Side-chain replacements in a minibinder for a YCII-related protein

The target is a YCII-related domain-containing protein from Micrococcaceae.

Target sequence: MPQFMISVWHAPGIQQRPTGPYGSEEEMQAAFQAVGEFNEQLQAEGAWVFACGLDAPELASVVDGRREEPRVTQGPLAKSMESMGGFWIVEASGPEQAREIATRASRACGQRVELRPLQG

Starting binder: SRRRRRFALKRFLPLVEKMKREGRDPKLVRLYSFAPMGPYAARILDREDMTFEEIIEALKREIRRLQ

Folding the sequences together gives this model.
């Protein structure tokens, strides 16, 4: 069955805020509940593969091993741009079902998401 | 950051306590942990057979650790 990535992206600095991308503690707690319910739905309908939140982009490294001496620099690959904050990997029968799943993900987390098919 | 992690965990704990009161399967807690814990979920929820009591104690321990 085809697989898709559904990812959430944050503007610089969002993960430093106590409520992250949310405007209030209440909004954040509602999102925790809604995302949990969405994840239950994914598992019950057989669409769940994997999901993970990522730490702040300040903890990322750029590693370039293409030359004899590898180069490592601190921070995200794309400076001053949105960075991935988390993602799901889901199974869906095709693009239409994948878009329906991504719509539910977006509503649950209250954020825009990127839907991208895995190669295969 | 430590402050954001602690804040999010303090909001997650009541959700887990609610799930326990509702008689939910404790295996469902991981599905709710994605947003509040992110990279820490595997460290705190390190066994699939954890009871609610074990999960709640692990969350309380992590909140204390992040003070």

Every structure and outcome here comes from computation, not from laboratory measurement.

1. Could P36Y, replacing a proline in the binder's second helix that rests on target F32, weaken the interaction? Yes, predicted binding falls sharply, and the starting binder remains the working design. The variant has no reliable pose, so contacts cannot explain the loss; the larger ring may not fit this version of the interface.

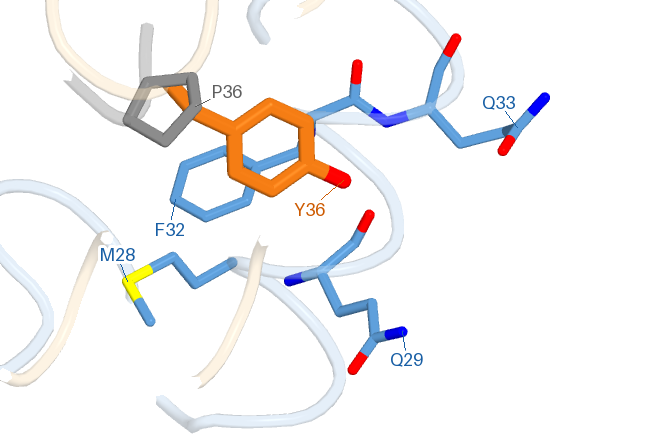
P36Y overlaid on the earlier pose, with the old side chain gray, the new one orange, and target M28, Q29, F32 and Q33 blue. Only one of the repeated predictions is pictured each time, with dashes for its possible hydrogen bonds; the text goes by what most predictions agree on, which may be fewer bonds.

2. Binder A8, in the first helix, touches target F32, and binder P39, in the third, touches target D55. Does A8F/P39Y reduce the hold? No, the predicted hold is about the same, and the pair is not kept. Binder F8 still meets target F32, while Y39 finds no lasting partner. Binder M37 gains target P21 as binder P36 loses target F32, so the changes may cancel.

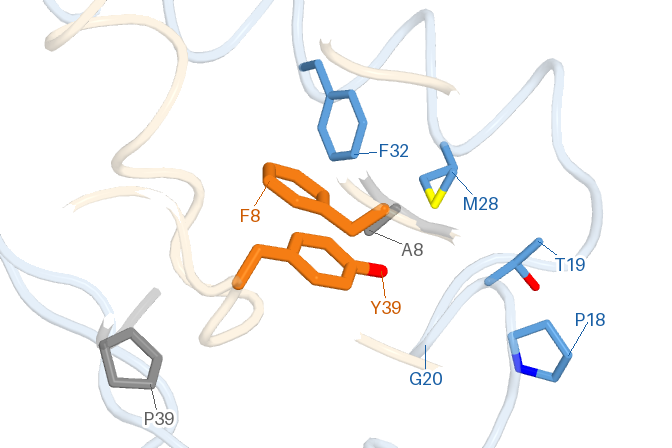
A8F/P39Y near target P18, T19, G20, M28 and F32, with the old binder overlaid on the new pose.

3. Binder R11, in the first helix, lies against target M28, forms a salt bridge with E25 and hydrogen-bonds to Q29. Is R11M worth pursuing? Yes, it is predicted to bind far better and becomes the working design. Methionine packs against all three target residues, and its backbone bonds to Q29. Binder A35, P36 and M37 gain target V35, C109 and H10 respectively, while binder R5 loses target D55 and binder P36 leaves target F32. A flexible, uncharged chain may let the surfaces settle together better than the salt bridge does.

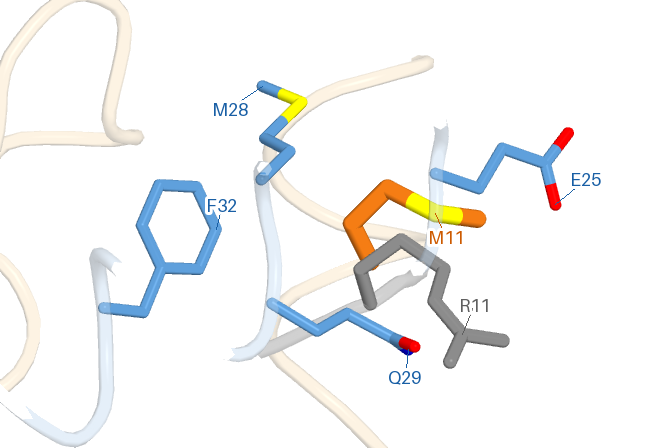
R11M beside target E25, M28, Q29 and F32.

4. In the second helix, binder F34 now touches target A51 and C52, and binder P36 touches target V8 and C109. Would F34V/P36Y lose grip? No, the modelled grip tightens greatly, and both replacements are kept. The pose shifts: V34 touches target A51, Y36 packs against target F32 and Q29 and hydrogen-bonds to the latter, and binder P39 reaches target C52. Since P36Y alone fares badly in the starting binder, tyrosine probably needs the smaller V34, the earlier M11, or both.

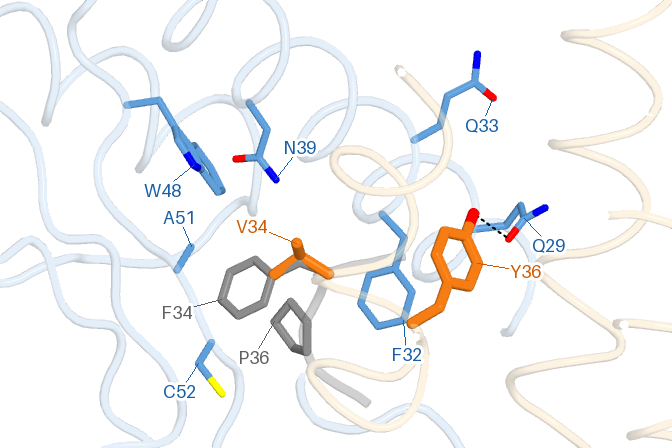
F34V/P36Y near target Q29, F32, A51 and C52, with the old binder overlaid on the new pose.

5. Binder M11 sits against target M28 and Q29, and the binder's loop residue R24 forms a salt bridge with target E40. What is the impact of M11L/R24N? Strongly negative for predicted binding, so the working design stands. No dependable pose emerges. Branching at position 11 or the lost charge could be responsible.

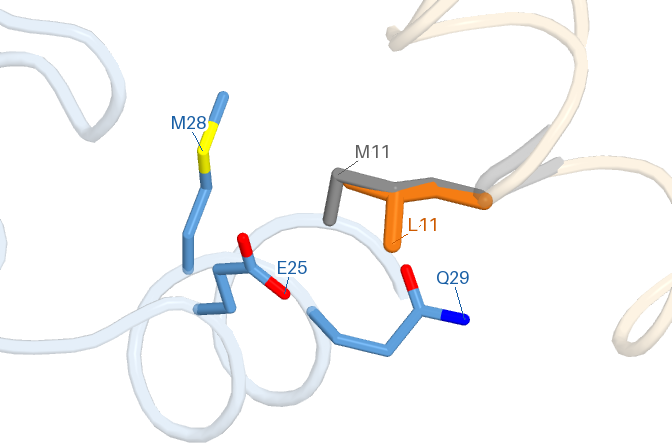
M11L overlaid on the earlier pose, beside target E25, M28 and Q29.

6. Binder R4, in the first helix, hydrogen-bonds to the target backbone from Q15 to R17. In the second, L31 contacts target N39, Q43 and W48, and binder Y32 contacts target G36, E37 and E40. Is it true that R4Y/L31D/Y32H boosts affinity? No, computed affinity drops steeply, and none is kept. The binder cannot be placed with confidence. Burying aspartate's charge in leucine's site is a plausible cause, though no replacement is isolated.

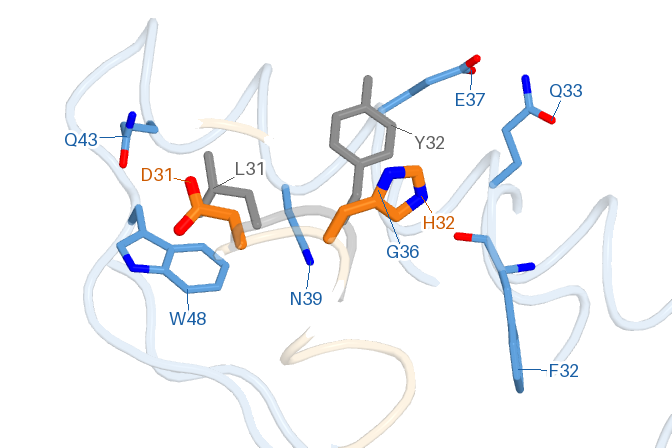
L31D and Y32H overlaid on the earlier pose, near target G36, E37, N39, Q43 and W48.

7. Could P14E, at a first-helix position with no stable target contact, weaken the interaction? Yes, it is predicted to, and it is not adopted here. The glutamate only grazes target Q29, which does not explain the decline.

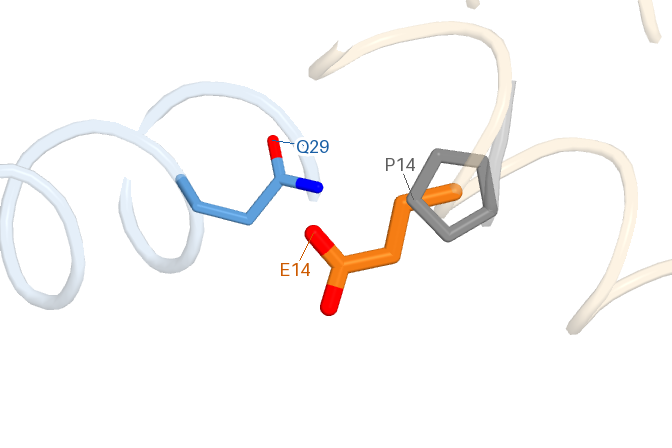
P14E beside target Q29.

8. Does P39F, replacing the proline that rests on target C52, reduce the hold? Yes, the predicted hold is much weaker, so proline stays. Phenylalanine lies against target F50 instead. The shifted pose may need a compact residue here, whereas the original pose tolerates tyrosine alongside A8F.

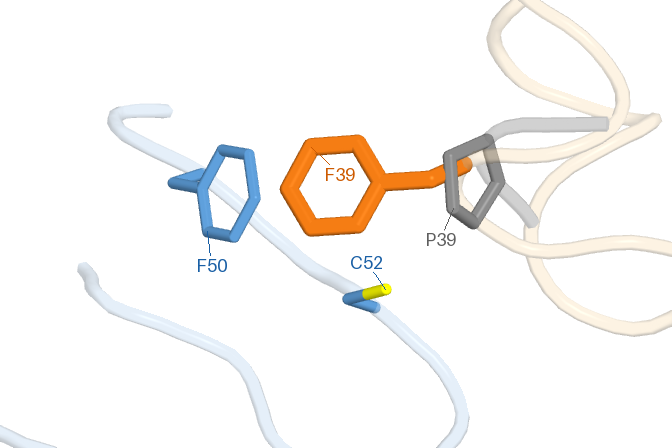
P39F beside target F50 and C52.

9. In the binder's first helix, A8 and P14 lack lasting contacts, while L15 touches target Q33. Is A8L/P14E/L15T worth pursuing? Yes, predicted binding improves, and all three enter the working design. T15 hydrogen-bonds to target Q29 and Q33, binder E14 bonds to target Q29, and binder L8 brushes target M28 and F32. Polar partners plausibly suit the two glutamines. Since P14E alone is unfavorable, the gain seems to require at least one of its companions.

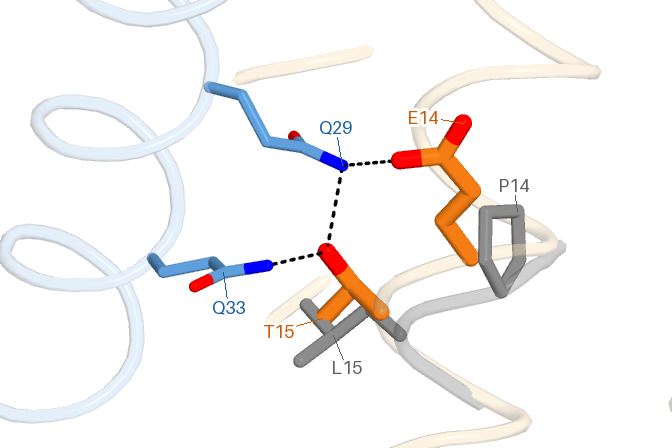
P14E and L15T beside target Q29 and Q33.

10. Binder F7, in the first helix, packs against target E25 and M28, and binder A35, in the second, against target F32 and V35. Would F7W/A35P lose grip? Yes, the modelled grip loosens greatly, and the pair is dropped. Both positions retain their partners and W7 adds target P18, but binder M11 and T15 lose their hydrogen bonds to the target. A bulkier ring or a proline-distorted helix may pull them out of alignment.

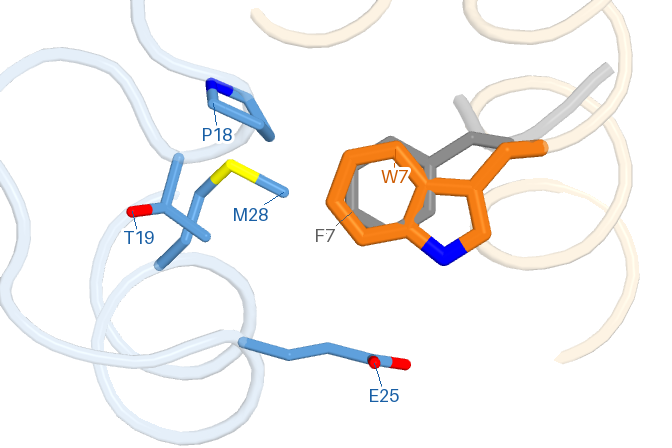
F7W beside target P18, T19, E25 and M28.

11. With binder M11 against target M28 and Q29, and binder T15 bonded to target Q29 and Q33, how does M11F/T15S affect binding? The predicted effect is negative, and neither is kept. F11 preserves methionine's contacts and adds target E25, but S15 retains only the bond to target Q33. Threonine's methyl group may help orient its hydroxyl, although phenylalanine could also be at fault.

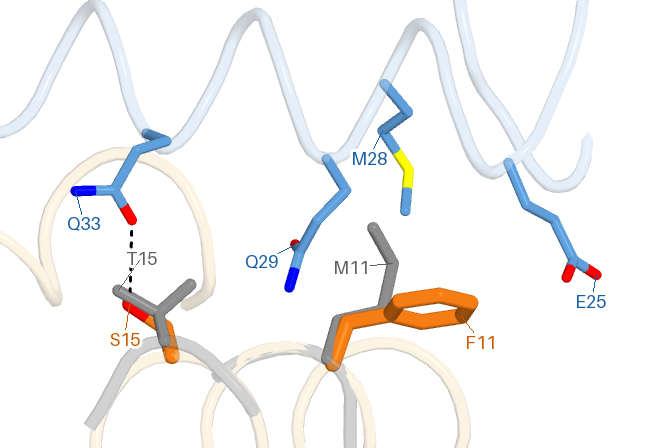
M11F/T15S beside target E25, M28, Q29 and Q33.

12. Binder Y32 lies along target G36, E37 and E40, hydrogen-bonding to the last, while binder M11 covers target M28 and Q29. Is it true that M11H/Y32H raises affinity? No, computed affinity stays about level, and the working design is unchanged. Both histidines preserve the old contacts, and H11 adds a hydrogen bond to target E25. Their rings appear able to supply both packing and polar bonding.

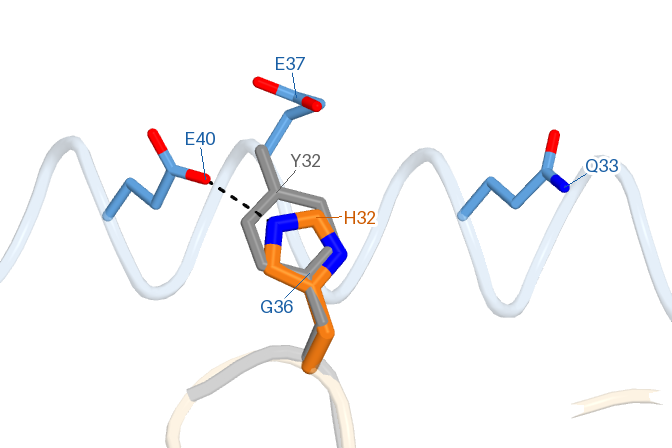
Y32H beside target Q33, G36, E37 and E40.

13. Binder F7 touches target E25 and M28, binder E14 bonds to target Q29, and binder A35 meets target F32 and V35. Could F7R/E14D/A35G weaken the interaction? Yes, weaker binding is predicted, and the set is discarded. R7 gains a salt bridge with target E25 and a bond to the backbone of target P18, but leaves M28. D14 and G35 scarcely reach target Q29 and F32, respectively. Lost reach and nonpolar packing probably outweigh the new bonds.

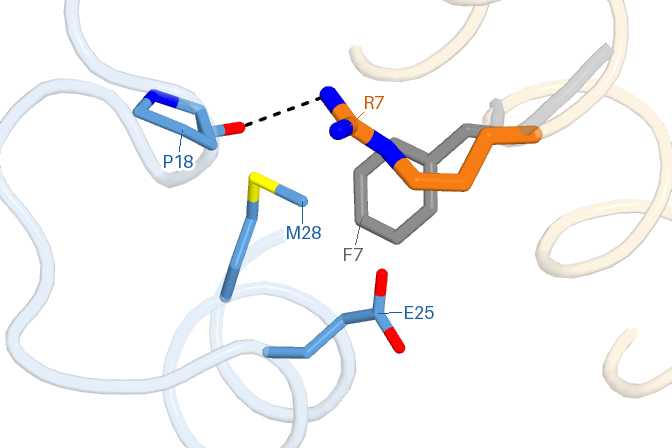
F7R beside target P18, E25 and M28.

14. Does T15N, replacing the threonine bonded to target Q29 and Q33, reduce the hold? Yes, the predicted hold weakens, so threonine stays. Asparagine still packs against and bonds to target Q33 but misses Q29, suggesting that bridging both glutamines matters.

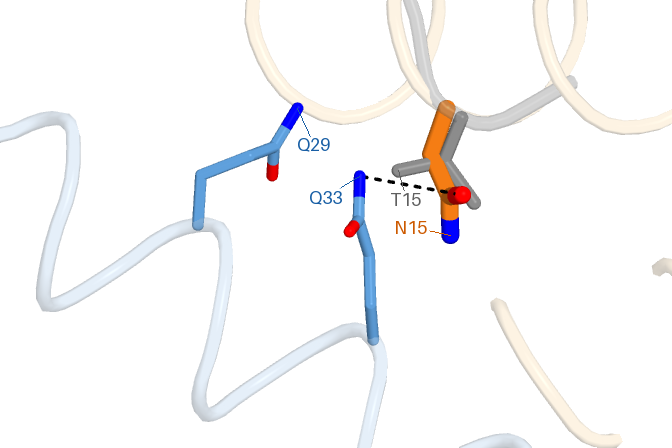
T15N beside target Q29 and Q33.

15. Is R24L, replacing the loop arginine paired with target E40, worth pursuing? No, it is expected to bind worse and is set aside. Leucine makes no persistent target contact, so the missing salt bridge is the likely cost.

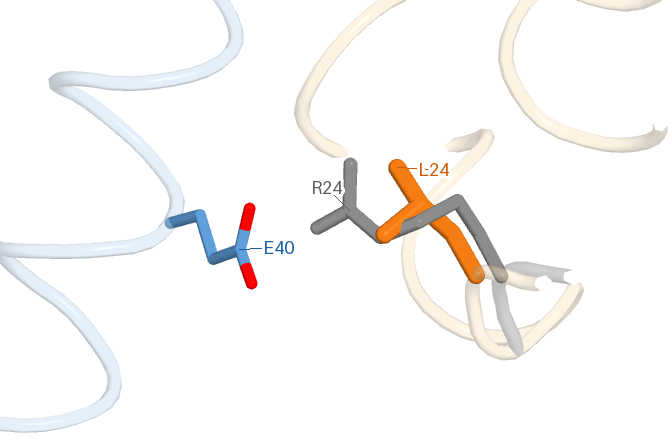
R24L beside target E40.

16. Binder R4 now bonds to the backbone of target R17 and P18, binder L31 sits among target N39, Q43 and W48, and binder Y36 meets target Q29 and F32. Would R4I/L31Q/Y36M lose grip? Yes, the predicted loss is large, and none is retained. With no trustworthy pose, the cause is unclear, though the replacements remove two hydrogen-bonding side chains and make a nonpolar one polar.

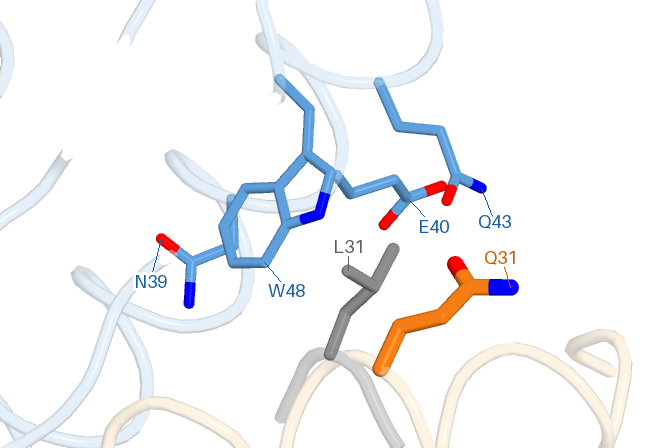
L31Q overlaid on the earlier pose, beside target N39, E40, Q43 and W48.

17. What is the impact of R24G/L31G, replacing the arginine at target E40 and the leucine at target N39, Q43 and W48? Predicted binding declines, and the working design stands. G24 has no lasting contact, and G31 makes backbone hydrogen bonds to target N39 and E40 without leucine's packing. Binder Y32 also loses its bond to target E40. Backbone bonds apparently cannot make up for the missing side chains.

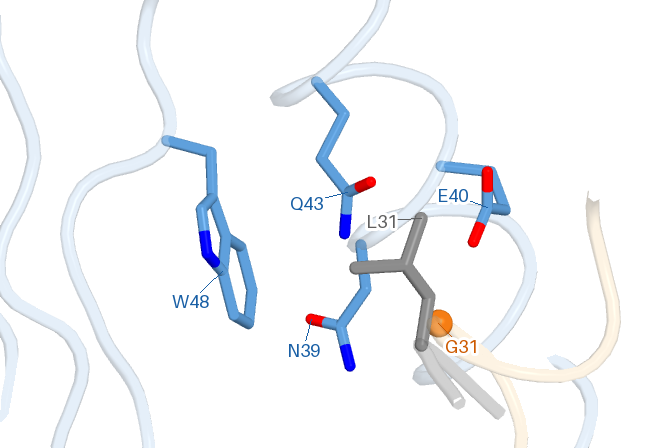
L31G beside target N39, E40, Q43 and W48.

18. Binder E14 bonds to target Q29, and binder G38, in the third helix, just brushes target C52. Is it true that E14G/G38N boosts affinity? No, computed affinity falls sharply, and neither is kept. G14 loses its contact, N38 only skims target F32, and binder M11 and T15 lose their bonds to target Q29 and Q33, respectively. Glycine may loosen the first helix, or asparagine may crowd the interface.

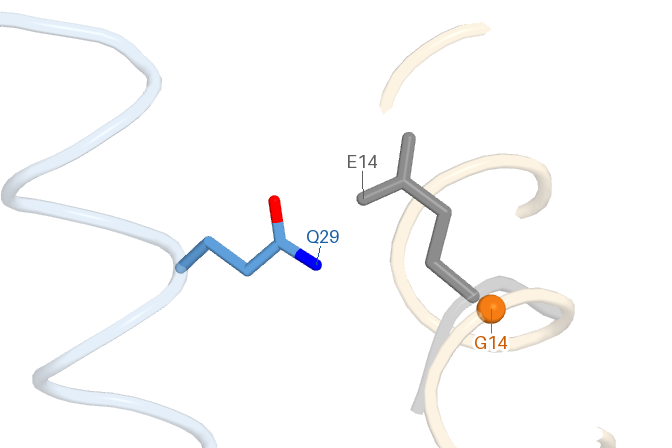
E14G beside target Q29.

The best design overall is the working design from trial 9, carrying A8L/R11M/P14E/L15T/F34V/P36Y. It is predicted to bind far better than the start, and its interface is modelled with confidence.

Final sequence: SRRRRRFLLKMFLETVEKMKREGRDPKLVRLYSVAYMGPYAARILDREDMTFEEIIEALKREIRRLQ

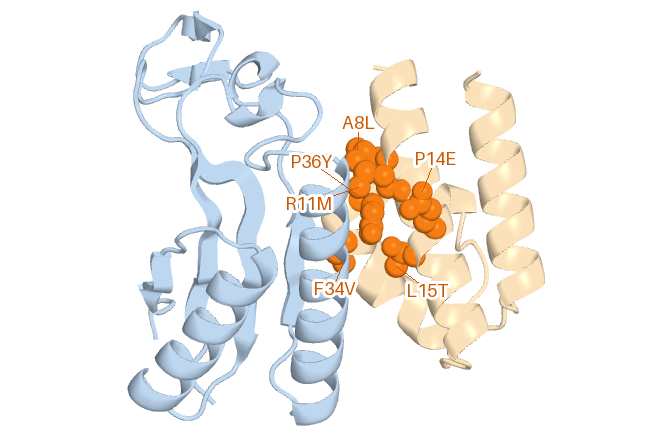
The final complex, with the target pale blue, the binder pale orange and the side chains that differ from the start as orange spheres.

What does this target want from a binder? The predictions favor hydrogen bonds around target Q29 and Q33, supplied by binder E14, T15, Y36 and the backbone of M11, with nonpolar packing alongside. Binder F7 and M11 cover target M28, binder A35 and Y36 cover target F32, and binder L31 lies against target N39, Q43 and W48. Methionine is much preferred to arginine at binder position 11, and histidines at 11 and 32 are tolerated together. At the edges, the favored design has R4 bonding to the target backbone, R24 and Y32 engaging target E40, and compact V34 and P39 against target A51 and C52.

The predictions argue against removing the charge at binder position 24, losing threonine's two-way bridge at 15, or placing phenylalanine at 39. Less certainly, because these come in combinations, they disfavor shortening binder E14, replacing F7 or A35, and making L31 polar or tiny. Binder Y36 and E14 are favored only in company with other replacements, so neither should be borrowed alone.